# Nanobody substitutions against an actinomycete cupin domain

A protein surface that mixes hydrophobic strand residues with charged and polar loops poses a chemical problem: a binder must bury the former without leaving the latter short of partners. The target here was such a protein, a cupin domain from Actinomycetes, and the binder was a 125-residue nanobody. All structures and binding outcomes were computational estimates, and none was measured.

Target sequence: MRHFVSESAESYVVGEVDVARWEQFGLGDVMPFNAMWYTVPPGVSSPRDCHPELELSVVISGTAAVETGGTITEVAKGSCFLLDSEEAHVIHNRSTDEPVMVFTTYWMPLGSTPDAVVAGEGTR

Starting nanobody: EVQLLESGGGLVQPGGSLRLSCAASGRYVSSYYMGWFRQAPGKGREFVATISWNGDSTYYGDSVKGRFTISRDNSKNTAYLQMNSLRAEDTAVYYCAANRPPFSLPDNPKGFEYWGQGTQVTVSS

Co-folded model of the target and the binder:
């Protein structure tokens, strides 16, 4: 069993969002997907993002206001959201005093494995 | 891991041109933002240019807009920086960098996880 703690993880700022990517833990040989923690400070919105990776996220604390397709959906603590491939999005924190922390897994769409061989193998 | 290898640096006269290349290898490199930063002696890394994974978005530092062009060829996993109208101020070590989505901040070095070793560009008369 391996144990990971977000408070001690190395992070960097993108826009005003703190991002701690799980690549720092060297799990590429056992995890067929990527992961990160990110924290959106009170009153902050993430940069607008659009990429081929799908994202499955769970809100760890606070409430994320997820903007996609001209619609904003509030996702409370303990709830999840899925962003499809190339779905442009912004993560808003509308709270004045509480940060939003999210755990996200992300991966390339099936059938788009260009350089790395991960074909057909599931998680063990 | 992702590895980045720059080439194409050298000595050039003011007003001249150079083309830098950055060959990327590793898992999922075709989904990365790729870009260049530069560092003159005694200075921090300055944003030069970044291109999105599919090439649809390009970003340029104010000091290079109109003179430099970034492009990529995903069949070769290679990004290119065409540098025209070079000036003495462009003298620096140029670093290729790769930034993995999500949270692709295209113009901040702290958002880039992978870096090449750098290639020297010297503009002198």
């Amino acid at each position: 069993m391996r144990h990971f703690v977000s408070e001690s993880a190395e992070s960097y700022v993108v826009g005003e969002v703190d991002v701690a990517r799980w690549e720092q833990f060297g799990l590429g040989d056992v995890m067929p997907f990527n992961a990160m923690w990110y924290t959106v400070p009170p009153g902050v919105s993430s940069p607008r993002d659009c990429h081929p990776e799908l994202e499955l996220s769970v809100v760890i604390s606070g409430t994320a206001a997820v903007e996609t397709g001209g619609t904003i959906t509030e996702v409370a603590k303990g709830s999840c959201f899925l962003l499809d491939s190339e779905e442009a999005h912004v993560i808003h924190n509308r709270s004045t005093d509480e940060p939003v922390m999210v755990f996200t897994t992300y991966w390339m769409p099936l059938g788009s494995t260009p350089d790395a061989v991960v074909a057909g193998e599931g998680t063990r | 891991e992702v590895q980045l290898l720059e080439s194409g640096g050298g000595l050039v006269q003011p007003g001249g041109s150079l083309r830098l290349s950055c060959a990327a290898s590793g898992r999922y490199v075709s989904s990365y933002y790729m870009g260049w930063f530069r560092q003159a002696p005694g200075k921090g890394r300055e944003f030069v240019a970044t291109i999105s994974w599919n090439g649809d978005s390009t970003y340029y530092g104010d000091s290079v807009k109109g003179r430099f062009t970034i492009s990529r060829d995903n069949s070769k996993n290679t990004a290119y920086l065409q540098m025209n109208s070079l000036r003495a101020e462009d003298t620096a070590v140029y670093y290729c960098a790769a930034n993995r989505p999500p949270f692709s901040l295209p113009d901040n070095p702290k958002g880039f996880e992978y870096w090449g070793q750098g290639t020297q560009v010297t503009v002198s008369s």

Nanobody numbering is sequential rather than by an antibody scheme. Every substitution was made in the binder and compared with the current lead, initially the starting design, which had no reliable modelled pose.

## 1. Leu105Asn

With Leu105Asn in place, the binder was predicted to match the current lead. Neither the hydrophobic nor the polar side chain at this CDR3 position gave a dependable pose, and the substitution was not kept.

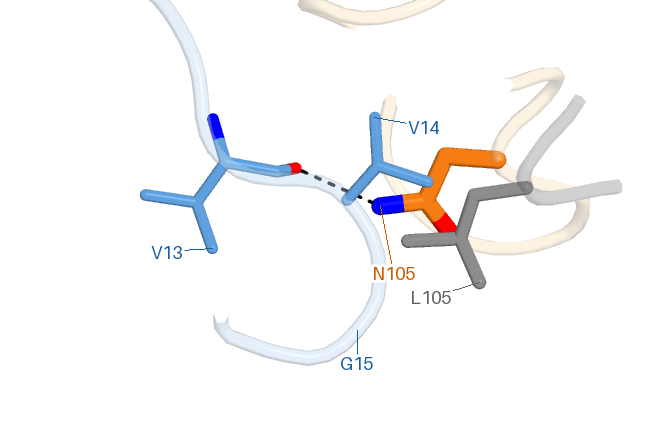
Leu105Asn near target Val13, Val14 and Gly15, with the old side chain gray, the new one orange and target residues blue. Here and below, any dashes link polar atoms that lie close in one sampled model; the description keeps to bonds found in a majority of the models.

## 2. Phe103Pro

For Phe103Pro, predicted binding went down. Proline removed an aromatic side chain and constrained the CDR3 backbone, but with both poses uncertain, no lost contact could be identified. Phe103 stayed.

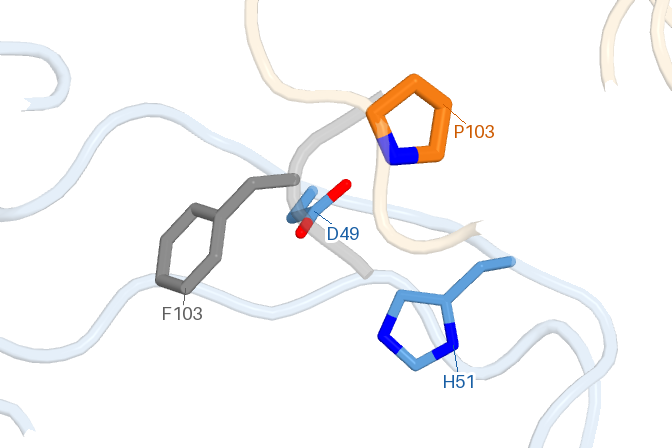
Phe103Pro near target Asp49 and His51, with the old binder laid onto the new pose.

## 3. Ser31Glu/Asn108Ile

With Ser31Glu/Asn108Ile present, the binder's hold was expected to loosen. The pair added a charge to CDR1 and a hydrophobic group to CDR3. No trustworthy pose emerged, neither change could be blamed alone, and both were dropped.

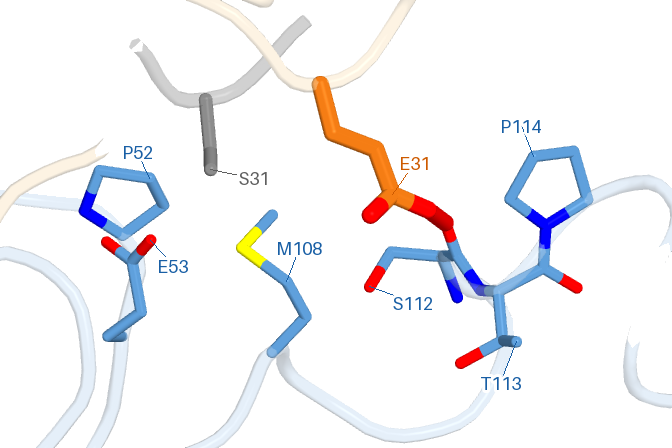
Ser31Glu near target Pro52, Glu53 and Met108.

## 4. Glu113Tyr

For this binder, Glu113Tyr was predicted to be binding-neutral. The new CDR3 tyrosine lay against target Glu23 and Gln24, whereas the glutamate could not be placed reliably. This contact brought no evident advantage, and the lead was unchanged.

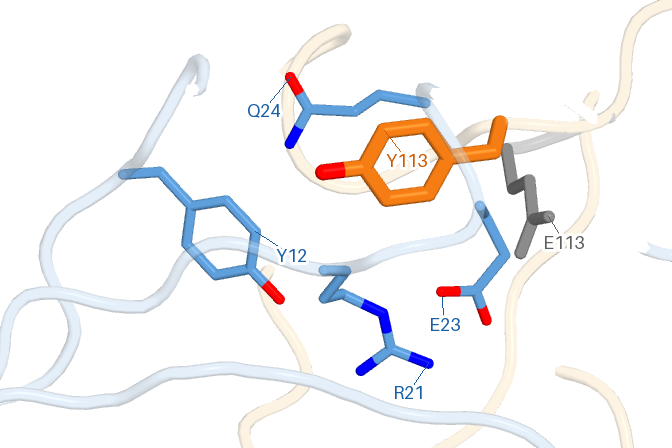
Glu113Tyr near target Glu23 and Gln24, with the old binder laid onto the new pose.

## 5. Leu105Ile

With Leu105Ile, the modelled target was engaged about as well as by the current lead. Isoleucine rested on target Val14, a reasonable hydrophobic pairing, but there were no dependable leucine contacts for comparison. Leu105 was retained.

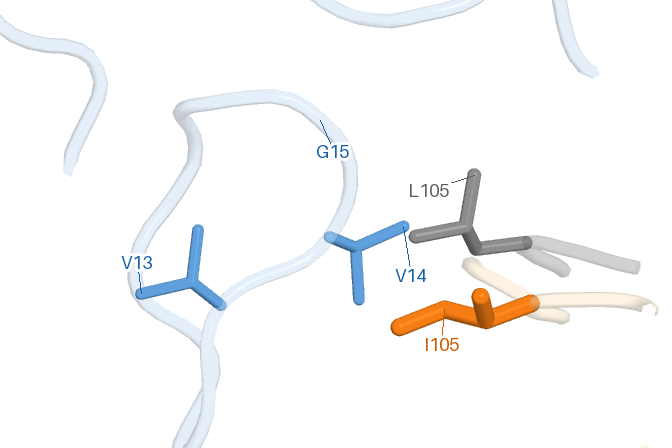
Leu105Ile near target Val13, Val14 and Gly15.

## 6. Pro101Gly

Binding of the Pro101Gly variant was expected to increase relative to the current lead. The binder now had a defined pose, although Gly101 only grazed target His51, Glu53 and Tyr106. The benefit therefore probably came from the backbone, with glycine freeing CDR3 to fit the site. This variant became the lead.

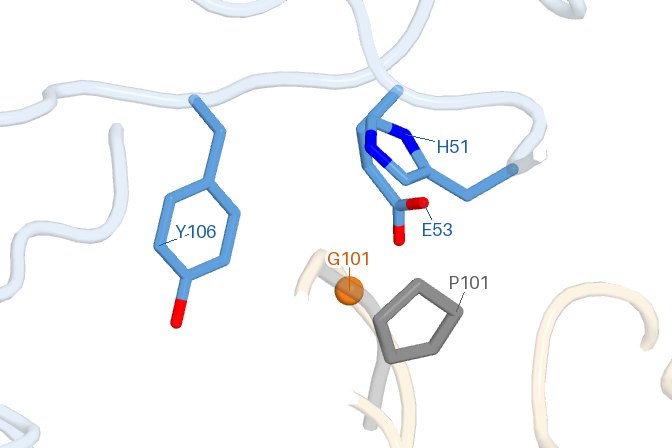
Pro101Gly near target His51, Glu53 and Tyr106.

## 7. Pro102Leu

With Pro102Leu in place, the binder was predicted to underperform the current lead. Pro102 had nestled against target Met36, His51, Glu55 and Tyr106, with a backbone hydrogen bond to target Arg21. Leucine left the pose uncertain, suggesting that hydrophobicity could not replace the compact, rigid ring. Pro102 stayed.

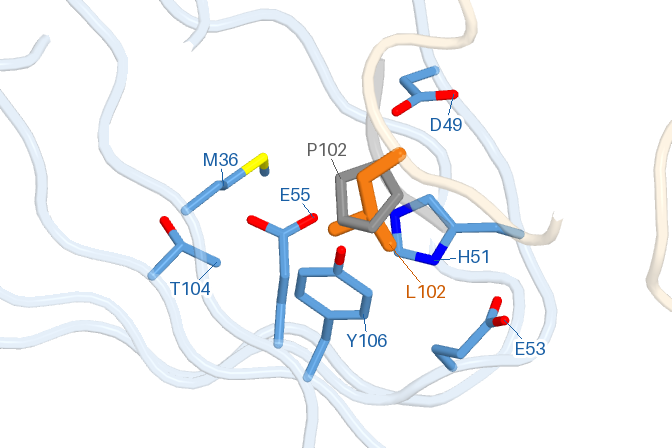
Pro102Leu near target Met36, His51, Glu55 and Tyr106.

## 8. Gly111Ser

For Gly111Ser, predicted binding stayed level. Gly111 in CDR3 had only brushed target Tyr12, whereas serine packed against it and made a backbone hydrogen bond to target Arg21. Binder Arg100 gained contacts with target Arg21 and Glu53, and the backbone of binder Phe103 switched its hydrogen bond from Arg21 to Tyr12. The rearrangement gave no net benefit and was not adopted.

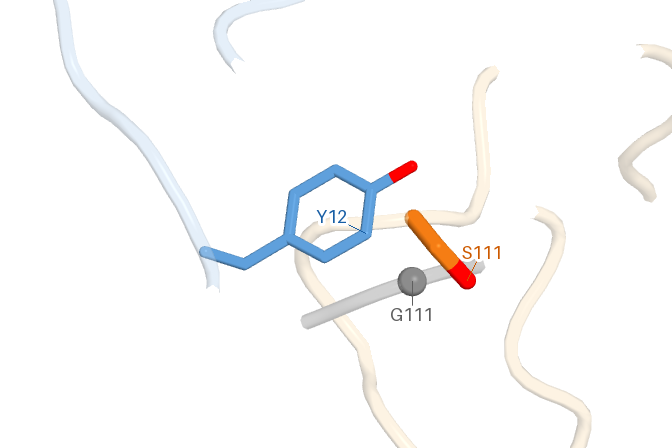
Gly111Ser beside target Tyr12.

## 9. Gly111His

With Gly111His present, the binder's hold was expected to tighten greatly. Histidine turned the glancing contact with target Tyr12 into packing, and the pose shifted. In CDR1, binder Tyr28 moved from target Ser112 and Thr113 onto Pro52, Glu86 and Pro109, while binder Ser31 left target Met108.

Serine had also reached Tyr12, so contact alone seemed insufficient; the larger aromatic ring may have seated the whole binder better. This variant became the lead.

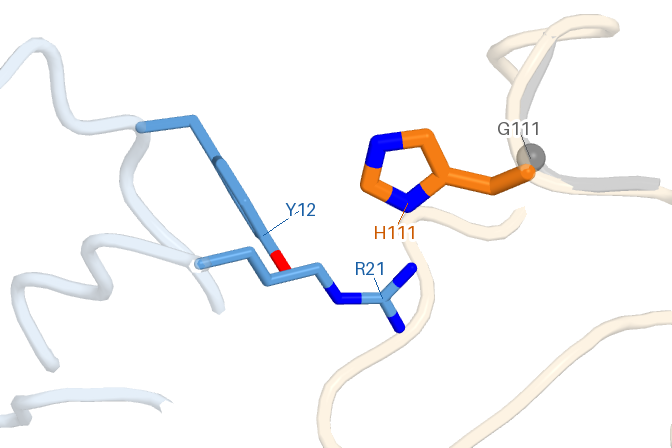
Gly111His near target Tyr12 and Arg21, with the old binder laid onto the new pose.

## 10. Phe103Ile

Phe103Ile was predicted to hinder binding severely. Phe103 had filled a largely hydrophobic pocket formed by target Val14, Val17, Val19, Met36, Tyr38 and Ser46, while its backbone hydrogen-bonded to target Tyr12 and Asp49. With isoleucine no reliable pose remained, probably because a smaller, branched side chain could not span the pocket. The substitution was discarded.

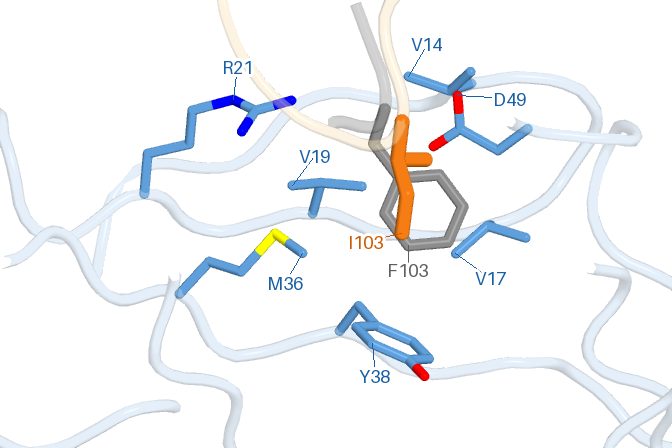
Phe103Ile among target Val14, Val17, Val19, Met36 and Tyr38.

## 11. Leu105Ile

With Leu105Ile, now in the Gly101/His111 background, the modelled target was engaged less well than by the current lead. Leucine had touched both target Tyr12 and Val14, but isoleucine kept only Tyr12. The same exchange had been neutral in step 5, so side-chain shape apparently mattered once the loop was seated. Leu105 stayed.

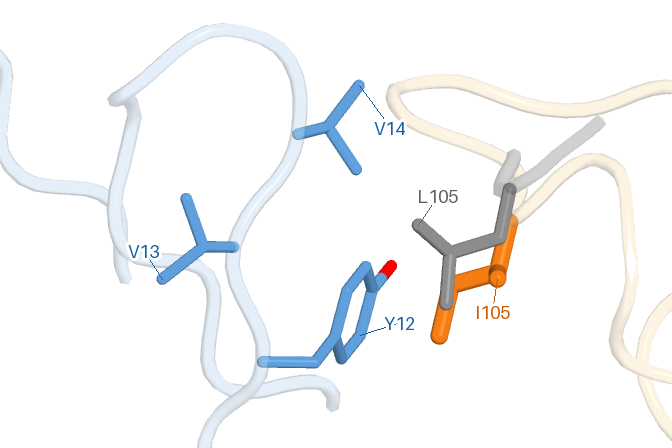
Leu105Ile near target Tyr12, Val13 and Val14.

## 12. Pro102Asp

Binding of the Pro102Asp variant was expected to decrease sharply. Proline's contacts with target Arg21, Met36, His51, Glu55 and Tyr106 gave way to an uncertain pose. Like leucine, aspartate lacked the ring, and it probably also placed a negative charge near target Glu55. It was not kept.

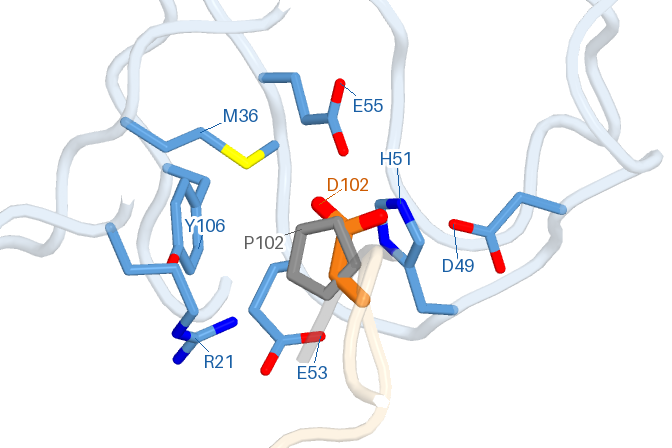
Pro102Asp near target Met36, His51, Glu55 and Tyr106.

## 13. Phe103Val

With Phe103Val in place, the binder was predicted to fall far below the current lead. Valine, smaller still than isoleucine, likewise gave no dependable pose. The pocket lined by target Val14, Val17, Val19, Met36 and Tyr38 appeared to need a broad ring, and Phe103 was retained.

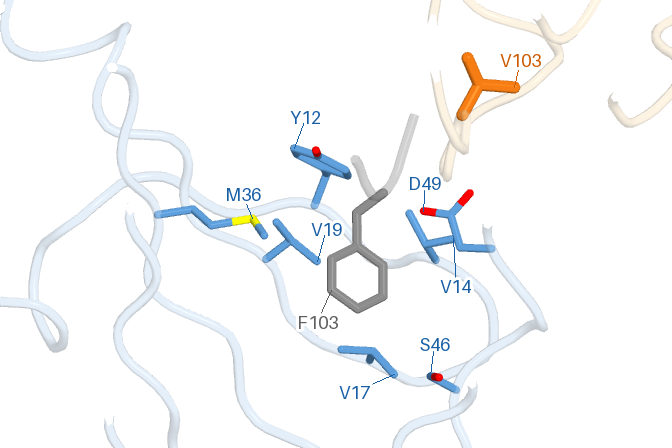
Phe103Val near target Val14, Val17, Val19 and Met36, with the variant laid onto the earlier design's pose.

## 14. Asn54Asp/Glu113Gln

For Asn54Asp/Glu113Gln, predicted binding went up. In CDR2, Asn54 had skimmed target Arg48, whereas aspartate made no consistent contact. Glu113 had lacked a steady partner, and glutamine just reached target Val118. Binder Arg100 gained packing on target Pro52. These small changes did not clearly explain the gain, and neither substitution could be credited alone. Both were carried forward.

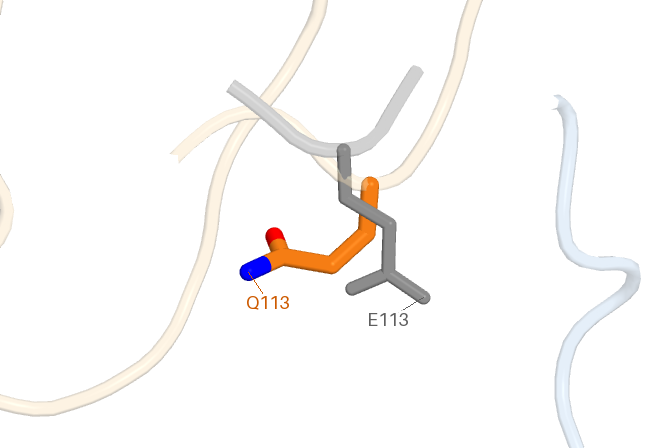
Glu113Gln, with no target residue close enough to be drawn.

## 15. Gly101Pro/His111Gly

With Gly101Pro/His111Gly present, the binder's hold was expected to loosen greatly. Gly101 had made a backbone hydrogen bond to target Glu53, and His111 had packed against target Tyr12. Restoring both starting residues left no reliable pose, despite the substitutions from step 14. The lead was unchanged.

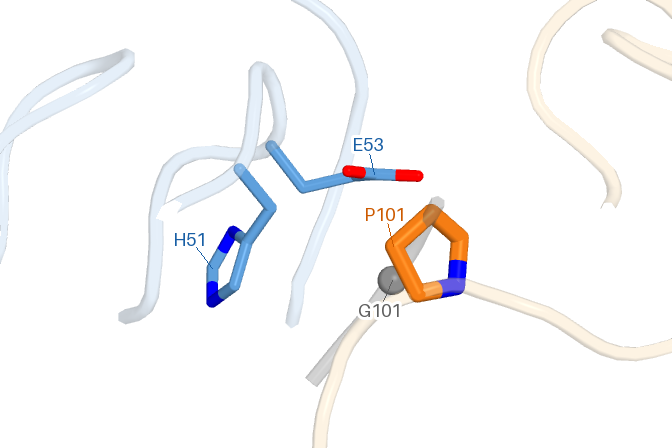
Gly101Pro near target His51 and Glu53.

## 16. Gly101Pro

On its own, Gly101Pro was predicted to hinder binding. The backbone hydrogen bond to target Glu53 dwindled to a light touch, consistent with proline's rigidity and lack of an amide hydrogen. A new backbone bond from binder Phe103 to target Arg21 did not compensate. The loss was milder than in step 15, implying that His111 helped preserve the pose. Gly101 stayed.

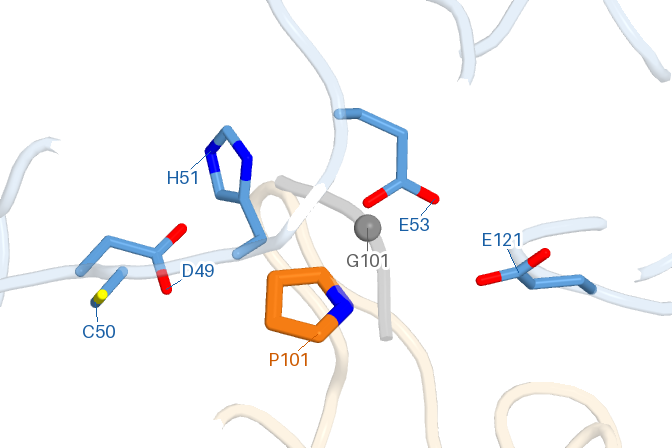
Gly101Pro near target Asp49, His51 and Glu53.

## 17. Ser104Phe

With Ser104Phe, the modelled target was engaged less well than by the current lead. Ser104 in CDR3 had hydrogen-bonded to target Arg21, whereas phenylalanine merely brushed Arg21 and Val14. The pose shifted, separating binder Tyr28 from target Pro109 and binder Ser31 from target His51 and Glu86. The bulky ring apparently both sacrificed a polar bond and displaced CDR1, and it was not kept.

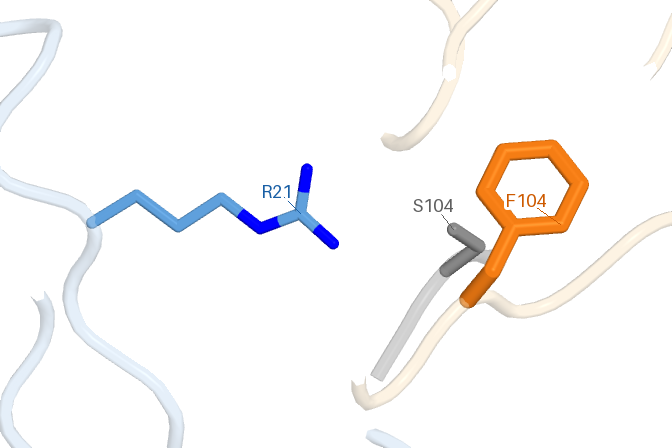
Ser104Phe beside target Arg21.

## 18. Asn99Gln

Binding of the Asn99Gln variant was expected to increase relative to the current lead. Neither amide at the base of CDR3 made steady contact with the target, so contacts did not explain the result; the longer side chain may have supported the loop internally. The substitution was retained.

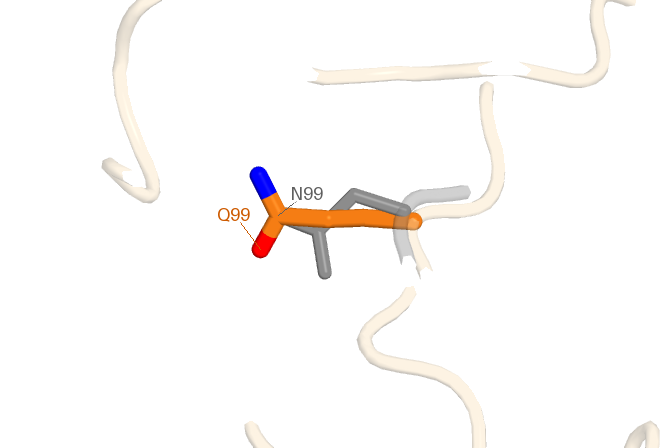
Asn99Gln, with no target residue close enough to be drawn.

## The final design and the preferences of the site

The best design overall carried Asn54Asp/Asn99Gln/Pro101Gly/Gly111His/Glu113Gln. It had a confidently modelled interface and was predicted to bind far better than the starting nanobody.

Final nanobody: EVQLLESGGGLVQPGGSLRLSCAASGRYVSSYYMGWFRQAPGKGREFVATISWDGDSTYYGDSVKGRFTISRDNSKNTAYLQMNSLRAEDTAVYYCAAQRGPFSLPDNPKHFQYWGQGTQVTVSS

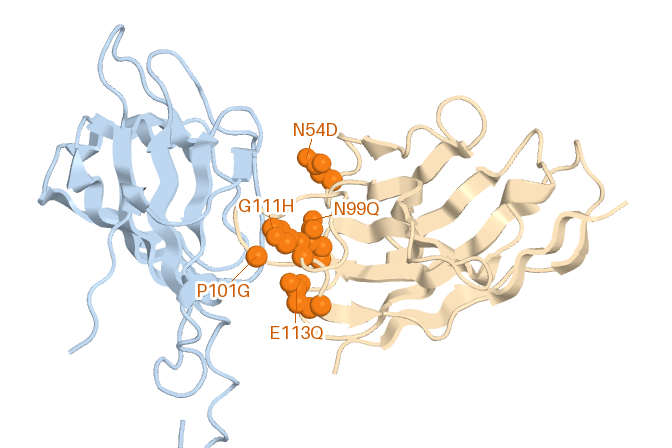
The final complex, with the target pale blue, the binder pale orange and side chains that differ from the start shown as orange spheres.

CDR3 carried the core of the interface. The predictions favored flexible glycine at binder position 101, bonded through its backbone to target Glu53, followed by rigid proline at 102 against target Met36, His51, Glu55 and Tyr106. They favored phenylalanine at 103 in the hydrophobic pocket, a small hydrogen-bonding serine at 104 for target Arg21, leucine at 105 across target Tyr12 and Val14, and histidine at 111 against Tyr12.

Around this core, binder Arg100 formed a salt bridge with target Glu53, binder Tyr28, Ser31 and Tyr32 covered the loops around target Pro52 and Glu86, and binder Trp53 lay on target Arg48, Asp49 and Cys50. None of these binder residues was varied alone. Gln99 and the Asp54/Gln113 pair were favored without a clear contact explanation.

The predictions argued against proline at 101, leucine or especially aspartate at 102, smaller aliphatic residues or proline at 103, a bulky ring at 104, isoleucine at 105 and a return to glycine at 111.